# Mutating a nanobody against a phage baseplate plug family protein

Target, a phage baseplate plug family protein: MEINIIDLKSSDIPCRKKLTIKDETFLLDIKYRGYDERLVVDLYDEFENILGVGEKLVFGVPVFYYMLFDTKGNYNAKFPKQYIIPWSEDGKEKEINLENLGKEWFLGIFDI

Starting nanobody (VHH): EVQLVESGGGLVQAGGSLRLSCVASGIDVESSTLAWYRQPPGNERDWVATIILLFLDYADSVKGRFTVSRDNAKNTLYLQMNSLEPEDTATYYCWDRRENIWGQGTLVTVSS

Structure prediction before any mutation:
Amino acid sequence: MEINIIDLKSSDIPCRKKLTIKDETFLLDIKYRGYDERLVVDLYDEFENILGVGEKLVFGVPVFYYMLFDTKGNYNAKFPKQYIIPWSEDGKEKEINLENLGKEWFLGIFDI
Amino acid sequence: EVQLVESGGGLVQAGGSLRLSCVASGIDVESSTLAWYRQPPGNERDWVATIILLFLDYADSVKGRFTVSRDNAKNTLYLQMNSLEPEDTATYYCWDRRENIWGQGTLVTVSS
């Protein structure tokens, strides 16, 4: 499986990344939430309609996982047709923090 | 052509354990979104667990008792079922999201 990486480093945060996934455009806001020291993301379609807000980044967990599928298991058509997952070069768990972004871990784009 | 073949079902006493296997061909279990479902006699098919890369999610009714794993060399998905209850009696299916392909199922009967 080929893994595309969202180009991010700690000095970029907070930022907005414009993503093209399967010919669709999305806006991903990445920010640091100081009160619990977590990196969080918000996701919008190209017209800035909200798809999801405040999702914590957790290693190996698809961003907005609990919104990706309905109760029958159908994929939510409003969301990107690939997973966005915090990941690492060797595929082994890393601490997801601002300091290590772009060094030990990255946001990857994976086929569903 | 994607094919999924479940095995390992049988009759077991309450409190016992079974391990189910789902042997896949036409896909790589390592990189596929795969799930276990079960259909109790006379009822609808219920979701049991999902695996996406390293991410595992379980239905509340099986959490702590059932464990999903895979053997990439054998291209096989496993469901380890411990502390079985009569309510776990069902035909168990593995499912591939991308191709929407089901196995033929393997029957698990838990007697009291």
């Amino acid at each position: 499986m080929e893994i595309n990486i969202i180009d991010l480093k700690s000095s970029d945060i907070p930022c907005r990344k414009k993503l093209t996934i399967k010919d669709e455009t999305f806006l991903l806001d990445i920010k640091y939430r100081g009160y619990d020291e977590r990196l969080v993301v918000d996701l919008y379609d190209e017209f800035e309609n909200i798809l999801g807000v405040g999702e914590k980044l957790v290693f190996g967990v698809p961003v907005f996982y609990y919104m990706l599928f309905d109760t029958k298991g159908n994929y939510n058509a409003k969301f990107p047709k690939q997973y966005i997952i915090p990941w690492s070069e060797d595929g082994k768990e890393k601490e997801i923090n601002l300091e290590n972004l772009g060094k030990e871990w990255f946001l990857g784009i994976f086929d569903i | 052509e994607v094919q999924l073949v479940e095995s390992g079902g049988g009759l077991v006493q309450a409190g016992g354990s079974l391990r189910l296997s789902c042997v896949a061909s036409g896909i790589d279990v390592e990189s596929s979104t795969l799930a276990w479902y079960r259909q109790p006699p006379g009822n609808e098919r219920d979701w049991v667990a999902t695996i996406i890369l390293l991410f595992l999610d379980y239905a509340d009714s099986v959490k702590g008792r059932f464990t999903v794993s895979r053997d990439n060399a054998k291209n096989t998905l496993y469901l380890q079922m411990n502390s079985l209850e009569p309510e776990d009696t069902a035909t168990y299916y593995c499912w591939d999201r991308r191709e929407n392909i089901w196995g033929q199922g393997t029957l698990v009967t838990v007697s009291s």

The site on the target combined a helical stretch (Tyr65, Tyr66), strand residues (Tyr83, Ile85, Trp87, Phe110) and several loops, including Phe59 to Pro62, the region from Phe69 to Tyr75, and both ends of the chain shown, Met1 and Ile112. Much of this surface was aromatic or aliphatic. The starting nanobody met it with all three CDR loops. Numbering here runs sequentially along each chain and follows no antibody scheme.

Every structure and binding outcome below is a computed prediction, with no measured affinity behind it. Each variant was built on the best design available at that point, the working design, and compared with it.

## Variant 1: D57S

The nanobody's Asp57, in CDR2, lay against the target's Tyr65 and Tyr66 and hydrogen-bonded to both. The D57S variant was predicted to bind less tightly than the working design and was dropped.

The model could not place it reliably, so there were no new contacts to interpret. Serine can form hydrogen bonds, but it is shorter than aspartate and uncharged, and it may have been a poor substitute for a carboxylate reaching toward the tyrosines.

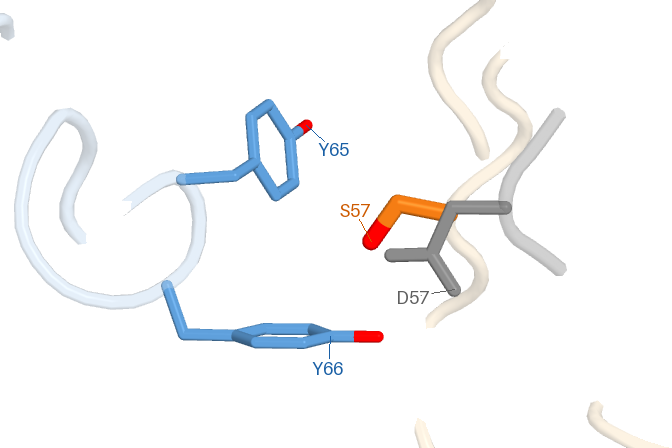
D57S beside Tyr65 and Tyr66, with the old side chain in gray, the new one in orange and target residues in blue. Throughout, dashed lines are the polar contacts of just the one model drawn; a bond that most other predictions lack is treated as absent in the text.

## Variant 2: S31D

Ser31, in the nanobody's CDR1, only grazed the target's Met1. Modelling S31D suggested essentially unchanged binding, so serine stayed.

Asp31 made fuller contact with Met1, while the nanobody's Asp57 no longer rested against Tyr66. Either these changes offset each other or neither mattered much.

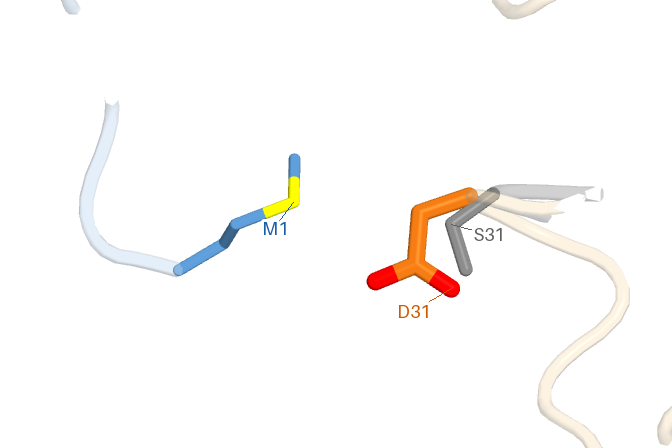
S31D shown with the target's Met1.

## Variant 3: S32A

The next CDR1 residue, Ser32, had no consistent contact with the target. S32A came out as a neutral mutation for predicted binding and was not kept.

Ala32 did not engage the target either. The mutation removed only a hydroxyl, which apparently contributed little to the interface or to the shape of the loop.

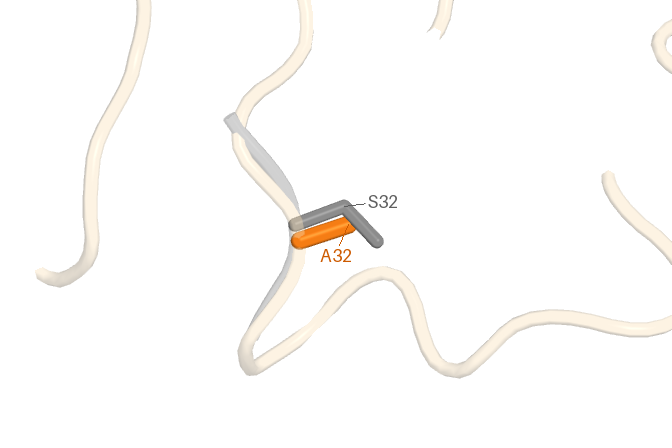
S32A, with no target residue near enough to be drawn.

## Variant 4: S31I

This mutation put a branched hydrocarbon in place of the nanobody's Ser31, which just brushed the target's Met1. In the prediction, S31I seemed to hurt binding, and it was discarded.

Ile31 did settle against Met1, a reasonable pairing of two nonpolar side chains, so the contacts did not explain the loss. Aspartate had also reached Met1 without benefit. Touching more of the target did not automatically make a better design.

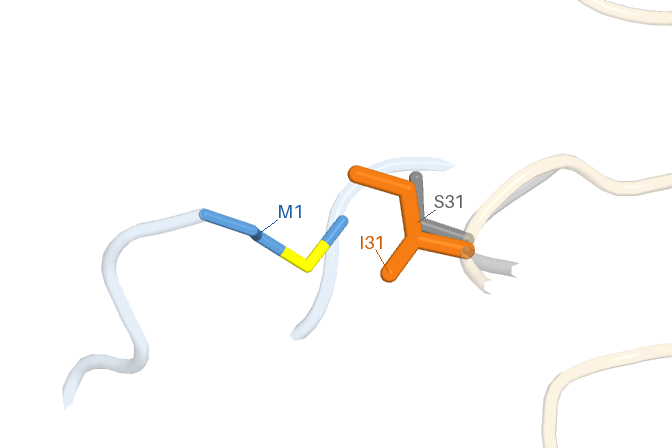
S31I shown with the target's Met1.

## Variant 5: I52L

Ile52, in the nanobody's CDR2, nestled among the target's Pro62, Tyr65 and Tyr83. The I52L variant was expected to bind less tightly than the working design, which kept its isoleucine.

Leu52 retained only Tyr83. The nanobody's Asp57 also lost its hydrogen bond to Tyr65, and a new contact between its Leu54 and the target's Phe59 did not compensate. Leucine has the same volume as isoleucine but branches one carbon farther from the backbone, so the likely problem was shape.

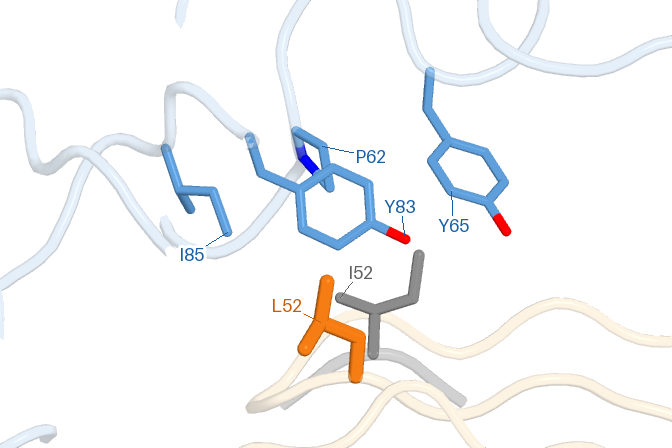
I52L among the target's Pro62, Tyr65, Tyr83 and Ile85.

## Variant 6: L54M

The nanobody's Leu54, also in CDR2, leaned on the target's Trp87. The calculation for L54M pointed to about the same binding, and the mutation was left out.

Met54 kept Trp87 and extended to Phe59 and Gly60. A long, flexible, nonpolar side chain suits such a surface, but holding it in one conformation has a cost, which may have cancelled the value of the wider contact.

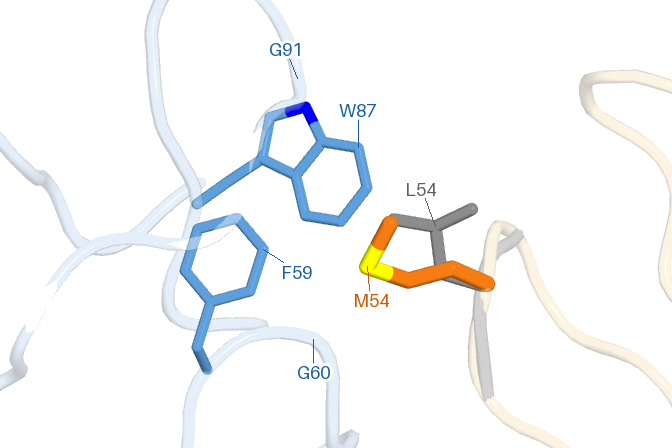
L54M near the target's Phe59, Gly60, Trp87 and Gly91.

## Variant 7: F55S

The ring of the nanobody's Phe55, in CDR2, covered the target's Val61, Pro62 and Tyr65. F55S amounted to a large downgrade in predicted binding and was rejected.

No trustworthy binding arrangement emerged for this variant. Aromatic rings fit well against proline and tyrosine, and a small polar serine would leave most of that surface uncovered. The size of the loss suggested that Phe55 was one of the anchors.

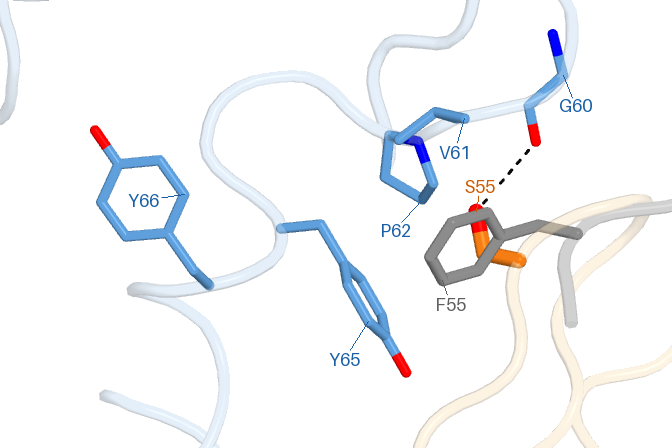
F55S beside the target's Gly60, Val61, Pro62, Tyr65 and Tyr66.

## Variant 8: L54I

Here the nanobody's Leu54, whose partner was the target's Trp87, was exchanged for its isomer. L54I appeared to help binding in the model and became part of the working design.

Ile54 touched Phe59 and Gly60 as well as Trp87, and over in CDR3 the nanobody's Arg98 formed a salt bridge with the target's Asp111. Methionine had reached the same residues with no gain, so coverage alone was not the explanation. The stiffer, β-branched isoleucine may have held those contacts at a lower conformational cost, though the distant salt bridge could also have contributed.

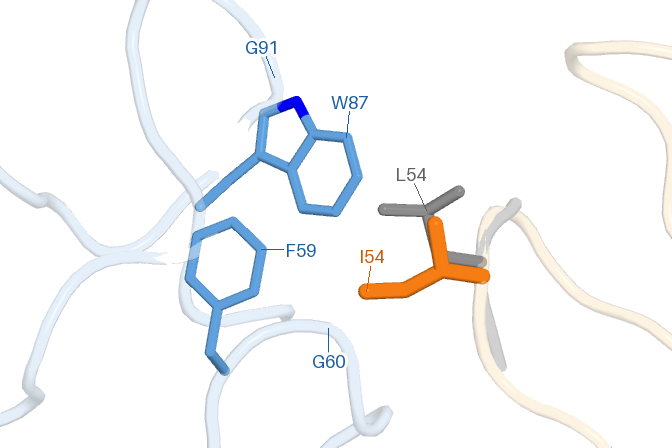
L54I near the target's Phe59, Gly60, Trp87 and Gly91.

## Variant 9: R97W

Arg97, in the nanobody's CDR3, lay along the target's Phe69 and Ile112 and hydrogen-bonded to the backbone of Gly73. The R97W variant was predicted to bind more tightly than the working design, and it was carried forward alongside L54I.

Trp97 kept Phe69 and Ile112 and added Tyr75 and Tyr83. Its broad indole ring probably filled this aromatic region better than a slender, charged arginine could. Gly73 still had a partner, because the nanobody's framework residue Tyr37 now hydrogen-bonded to its backbone and also touched the target's Lys72. Meanwhile, Ser31 in CDR1 came to rest against Met1.

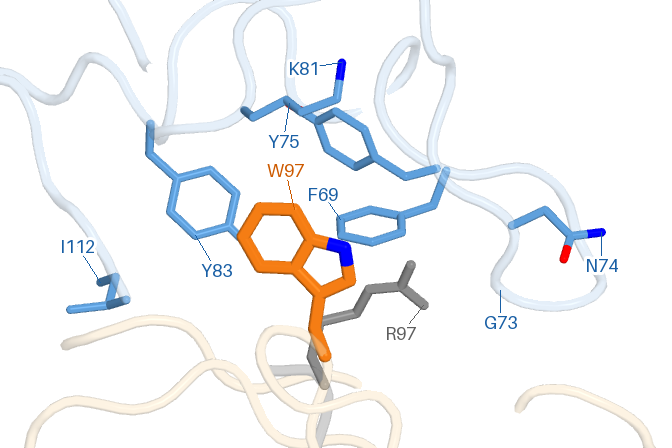
R97W surrounded by target residues including Phe69, Gly73, Tyr75, Tyr83 and Ile112.

## Variant 10: I52T

Threonine replaced the nanobody's Ile52 at its place between the target's Pro62, Tyr65 and Tyr83. Modelling I52T suggested much poorer binding, and the mutation went no further.

The variant had no dependable modelled pose. Threonine preserves the β-branch, but it is smaller and carries a hydroxyl. It plausibly both underfilled the space and brought a polar group into surroundings that favored hydrocarbon.

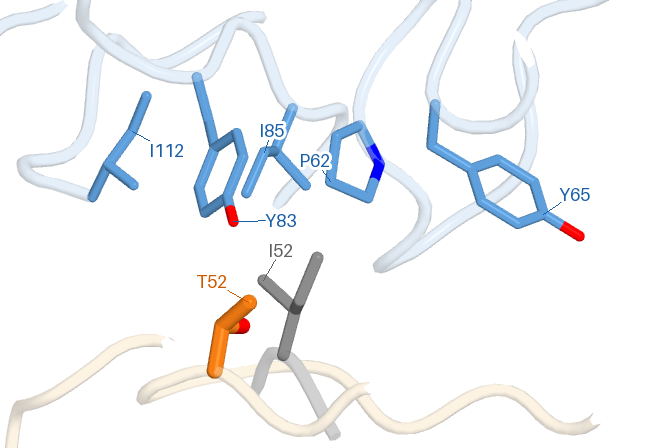
I52T with the target's Pro62, Tyr65, Tyr83, Ile85 and Ile112.

## Variant 11: T33S

In the working design, Thr33 of CDR1 touched and hydrogen-bonded to the target's Tyr83. It also made hydrogen bonds to the backbone of Ile112, including through its own backbone. T33S proved an upgrade to predicted binding and joined L54I/R97W.

Ser33 preserved both interactions with Tyr83 and lay against Ile112, without the hydrogen bonds to that residue. The surroundings shifted too. The nanobody's Asp46 replaced its Glu44 as the salt-bridge partner of the target's Lys72, and Tyr37 let go of that lysine. In CDR3, Trp97 traded Ile112 for Lys81, and Arg98 rested against Asp111.

Removing a methyl while keeping the hydroxyl may have let the two surfaces settle more comfortably. With so many contacts moving, no single one could be credited.

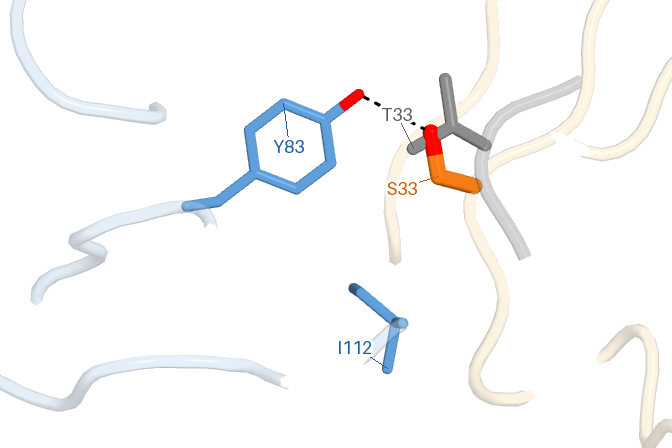
T33S beside the target's Tyr83 and Ile112.

## Variant 12: S32V

By this stage the nanobody's Ser32 made glancing contact with the target's Ile112. S32V looked harmful to binding in the prediction and was set aside.

Val32 still only skimmed Ile112, so the contacts offered no explanation. Since alanine had been tolerated in the earlier background, valine's branched bulk was a likelier cause than the missing hydroxyl, perhaps through an effect on the CDR1 backbone.

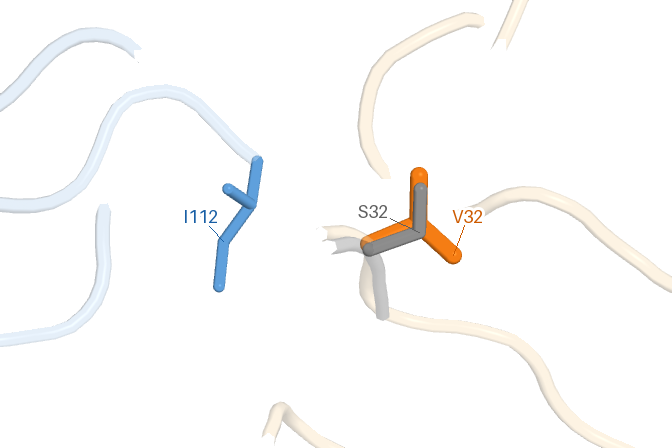
S32V shown with the target's Ile112.

## Variant 13: I52Q

This mutation swapped the nanobody's Ile52, still in contact with the target's Pro62, Tyr65 and Tyr83, for a longer side chain ending in an amide. The I52Q variant was expected to bind far less tightly than the working design and was not adopted.

As with threonine, the model found no convincing way to seat the nanobody. An amide needs hydrogen-bond partners to repay the water it gives up, and this largely nonpolar spot probably did not offer them in the right places.

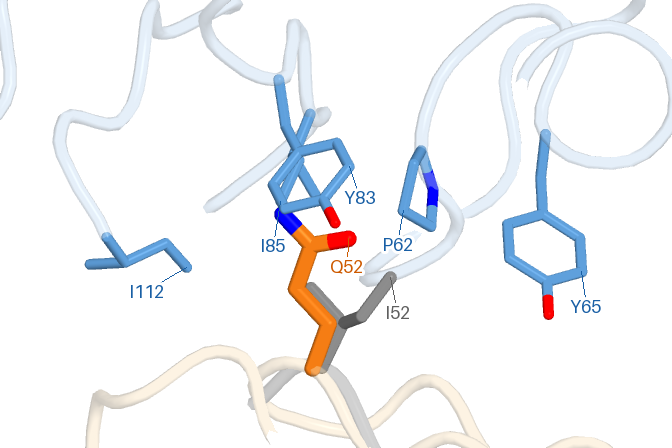
I52Q, with the variant laid onto the earlier design's pose, near the target's Pro62, Tyr65, Tyr83, Ile85 and Ile112.

## Variant 14: W97R

The nanobody's Trp97 now touched the target's Phe69, Tyr75, Lys81, Gln82 and Tyr83, and this mutation restored the original arginine. The calculation for W97R indicated much poorer binding, so tryptophan remained.

Arg97 returned to Phe69, Ile112 and the Gly73 backbone, giving up the rest of the ring's partners. The nanobody's Tyr37 lost its hold on Gly73, and Leu53 lost Ile112. Arg98 regained its salt bridge with Asp111, which did not rescue the variant. The reversion supported the idea that the aromatic fit mattered, this time with Ser33 present.

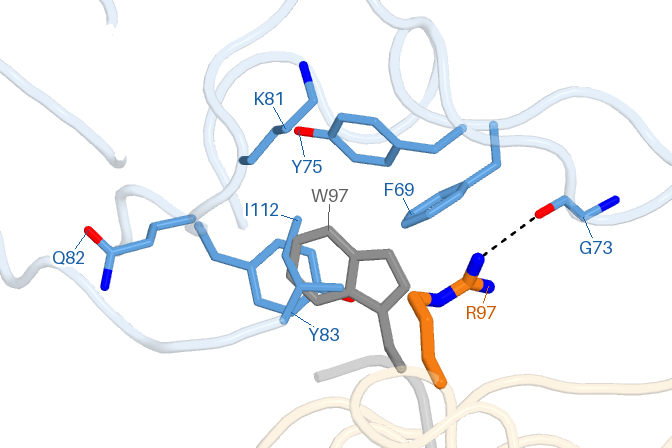
W97R among target residues including Phe69, Gly73, Tyr75, Lys81, Gln82 and Tyr83.

## Variant 15: S31D

S31D was tried again in the updated background, where the nanobody's Ser31 already rested against the target's Met1. It registered as neutral for predicted binding, and the working design did not change.

Asp31 kept that contact and added a hydrogen bond to the Met1 backbone. At an exposed chain end, water competes well for such bonds, which may be why this one brought no evident gain.

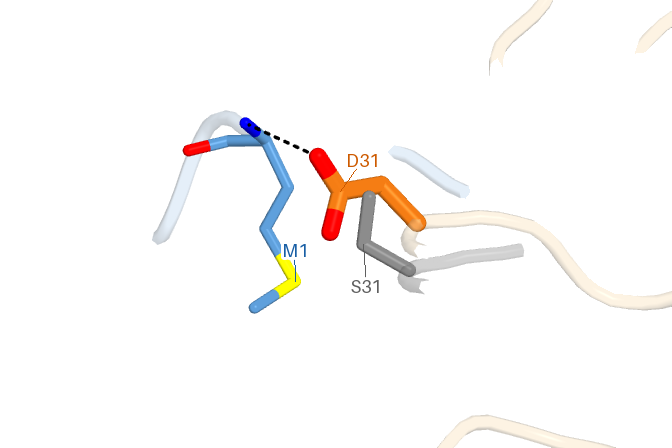
S31D in the updated background, shown with the target's Met1.

## Variant 16: W97V

A small nonpolar residue replaced the nanobody's Trp97, which spanned the target's Phe69, Tyr75 and Lys81 to Tyr83. W97V seemed to weaken modelled binding and was dropped.

Val97 reached only Phe69. The nanobody also lost the contacts of Ser33 with Ile112 and of Tyr37 with Gly73, along with the salt bridge from Asp46 to Lys72, while Arg98 again paired with Asp111. Being hydrophobic was evidently not enough without the ring's reach. The penalty was milder than for arginine, possibly because valine brought no charge into the region.

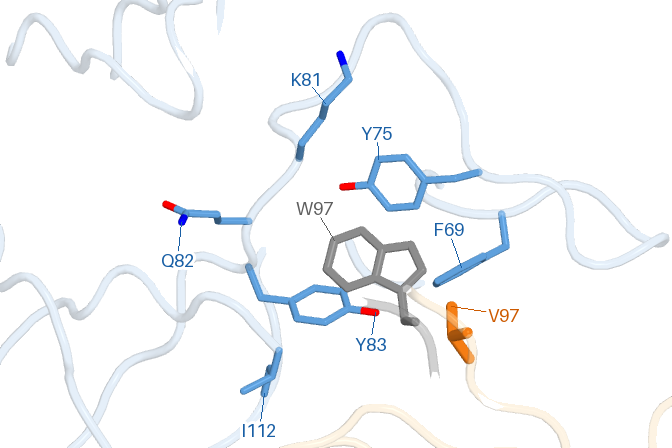
W97V with the target's Phe69, Tyr75, Lys81, Gln82, Tyr83 and Ile112.

## Variant 17: I52V

Valine shortened the nanobody's Ile52 by one carbon where it met the target's Pro62, Tyr65 and Tyr83. The I52V variant was predicted to bind less tightly than the working design, so isoleucine stayed.

Val52 held Pro62 and Tyr83 but fell short of Tyr65, and the nanobody's Asp57 lost its hydrogen bond to that tyrosine. Leucine had caused the same losses at Tyr65. Isoleucine's particular shape therefore seemed to support a neighboring polar interaction as well as its own contacts.

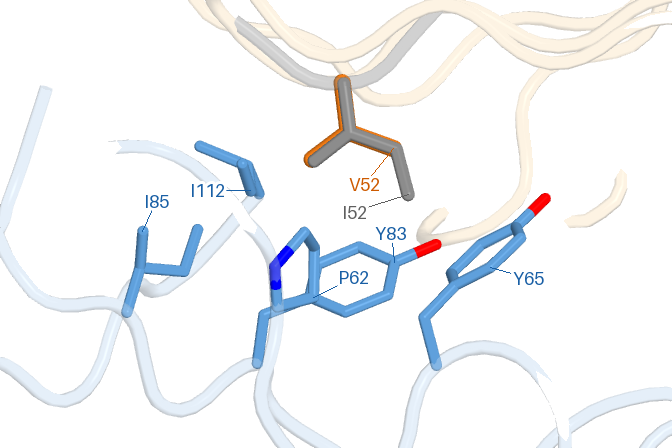
I52V with the target's Pro62, Tyr65, Tyr83, Ile85 and Ile112.

## The final design: T33S/L54I/R97W

The best design overall carried T33S/L54I/R97W. It was predicted to bind far better than the starting nanobody, and its interface was modelled with confidence.

Final nanobody: EVQLVESGGGLVQAGGSLRLSCVASGIDVESSSLAWYRQPPGNERDWVATIILIFLDYADSVKGRFTVSRDNAKNTLYLQMNSLEPEDTATYYCWDWRENIWGQGTLVTVSS

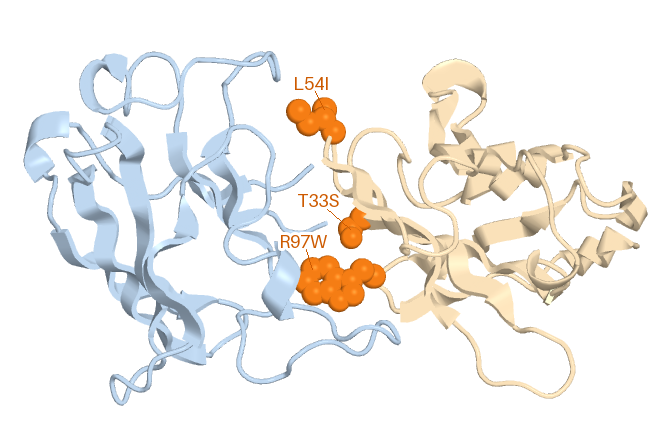
The whole final complex, with the target in pale blue, the nanobody in pale orange and the side chains that differ from the start as orange spheres.

## What this target wanted from a binder

The predictions favored a closely fitted hydrophobic CDR2. That meant isoleucine at 52 against the target's Pro62, Tyr65 and Tyr83, isoleucine at 54 across Phe59, Gly60 and Trp87, and the Phe55 ring over Val61, Pro62 and Tyr65. The nanobody's Leu53 also lay against Trp87 and Phe110 but was never varied. Beside this cluster, aspartate was preferred to serine at 57, where it hydrogen-bonded to Tyr65.

In CDR3, the models favored a large aromatic at 97, with tryptophan bridging the target's Phe69, Tyr75 and Tyr83. In CDR1, they favored a small hydroxyl-bearing residue at 33 to meet Tyr83. The framework's Tyr37 and Asp46 added polar contacts with Gly73 and Lys72, though neither was tested directly.

The changes to avoid, by these predictions, were polar residues at 52, serine at 55, arginine or valine at 97, and branched hydrophobic residues at 31 and 32. Even leucine and valine fell short at 52. Extra contact with the target's Met1 brought no predicted benefit, and the salt bridge to Asp111 appeared in both better and worse variants, making it a poor guide. The gains came with side chains whose size and shape suited the target's aromatic surface.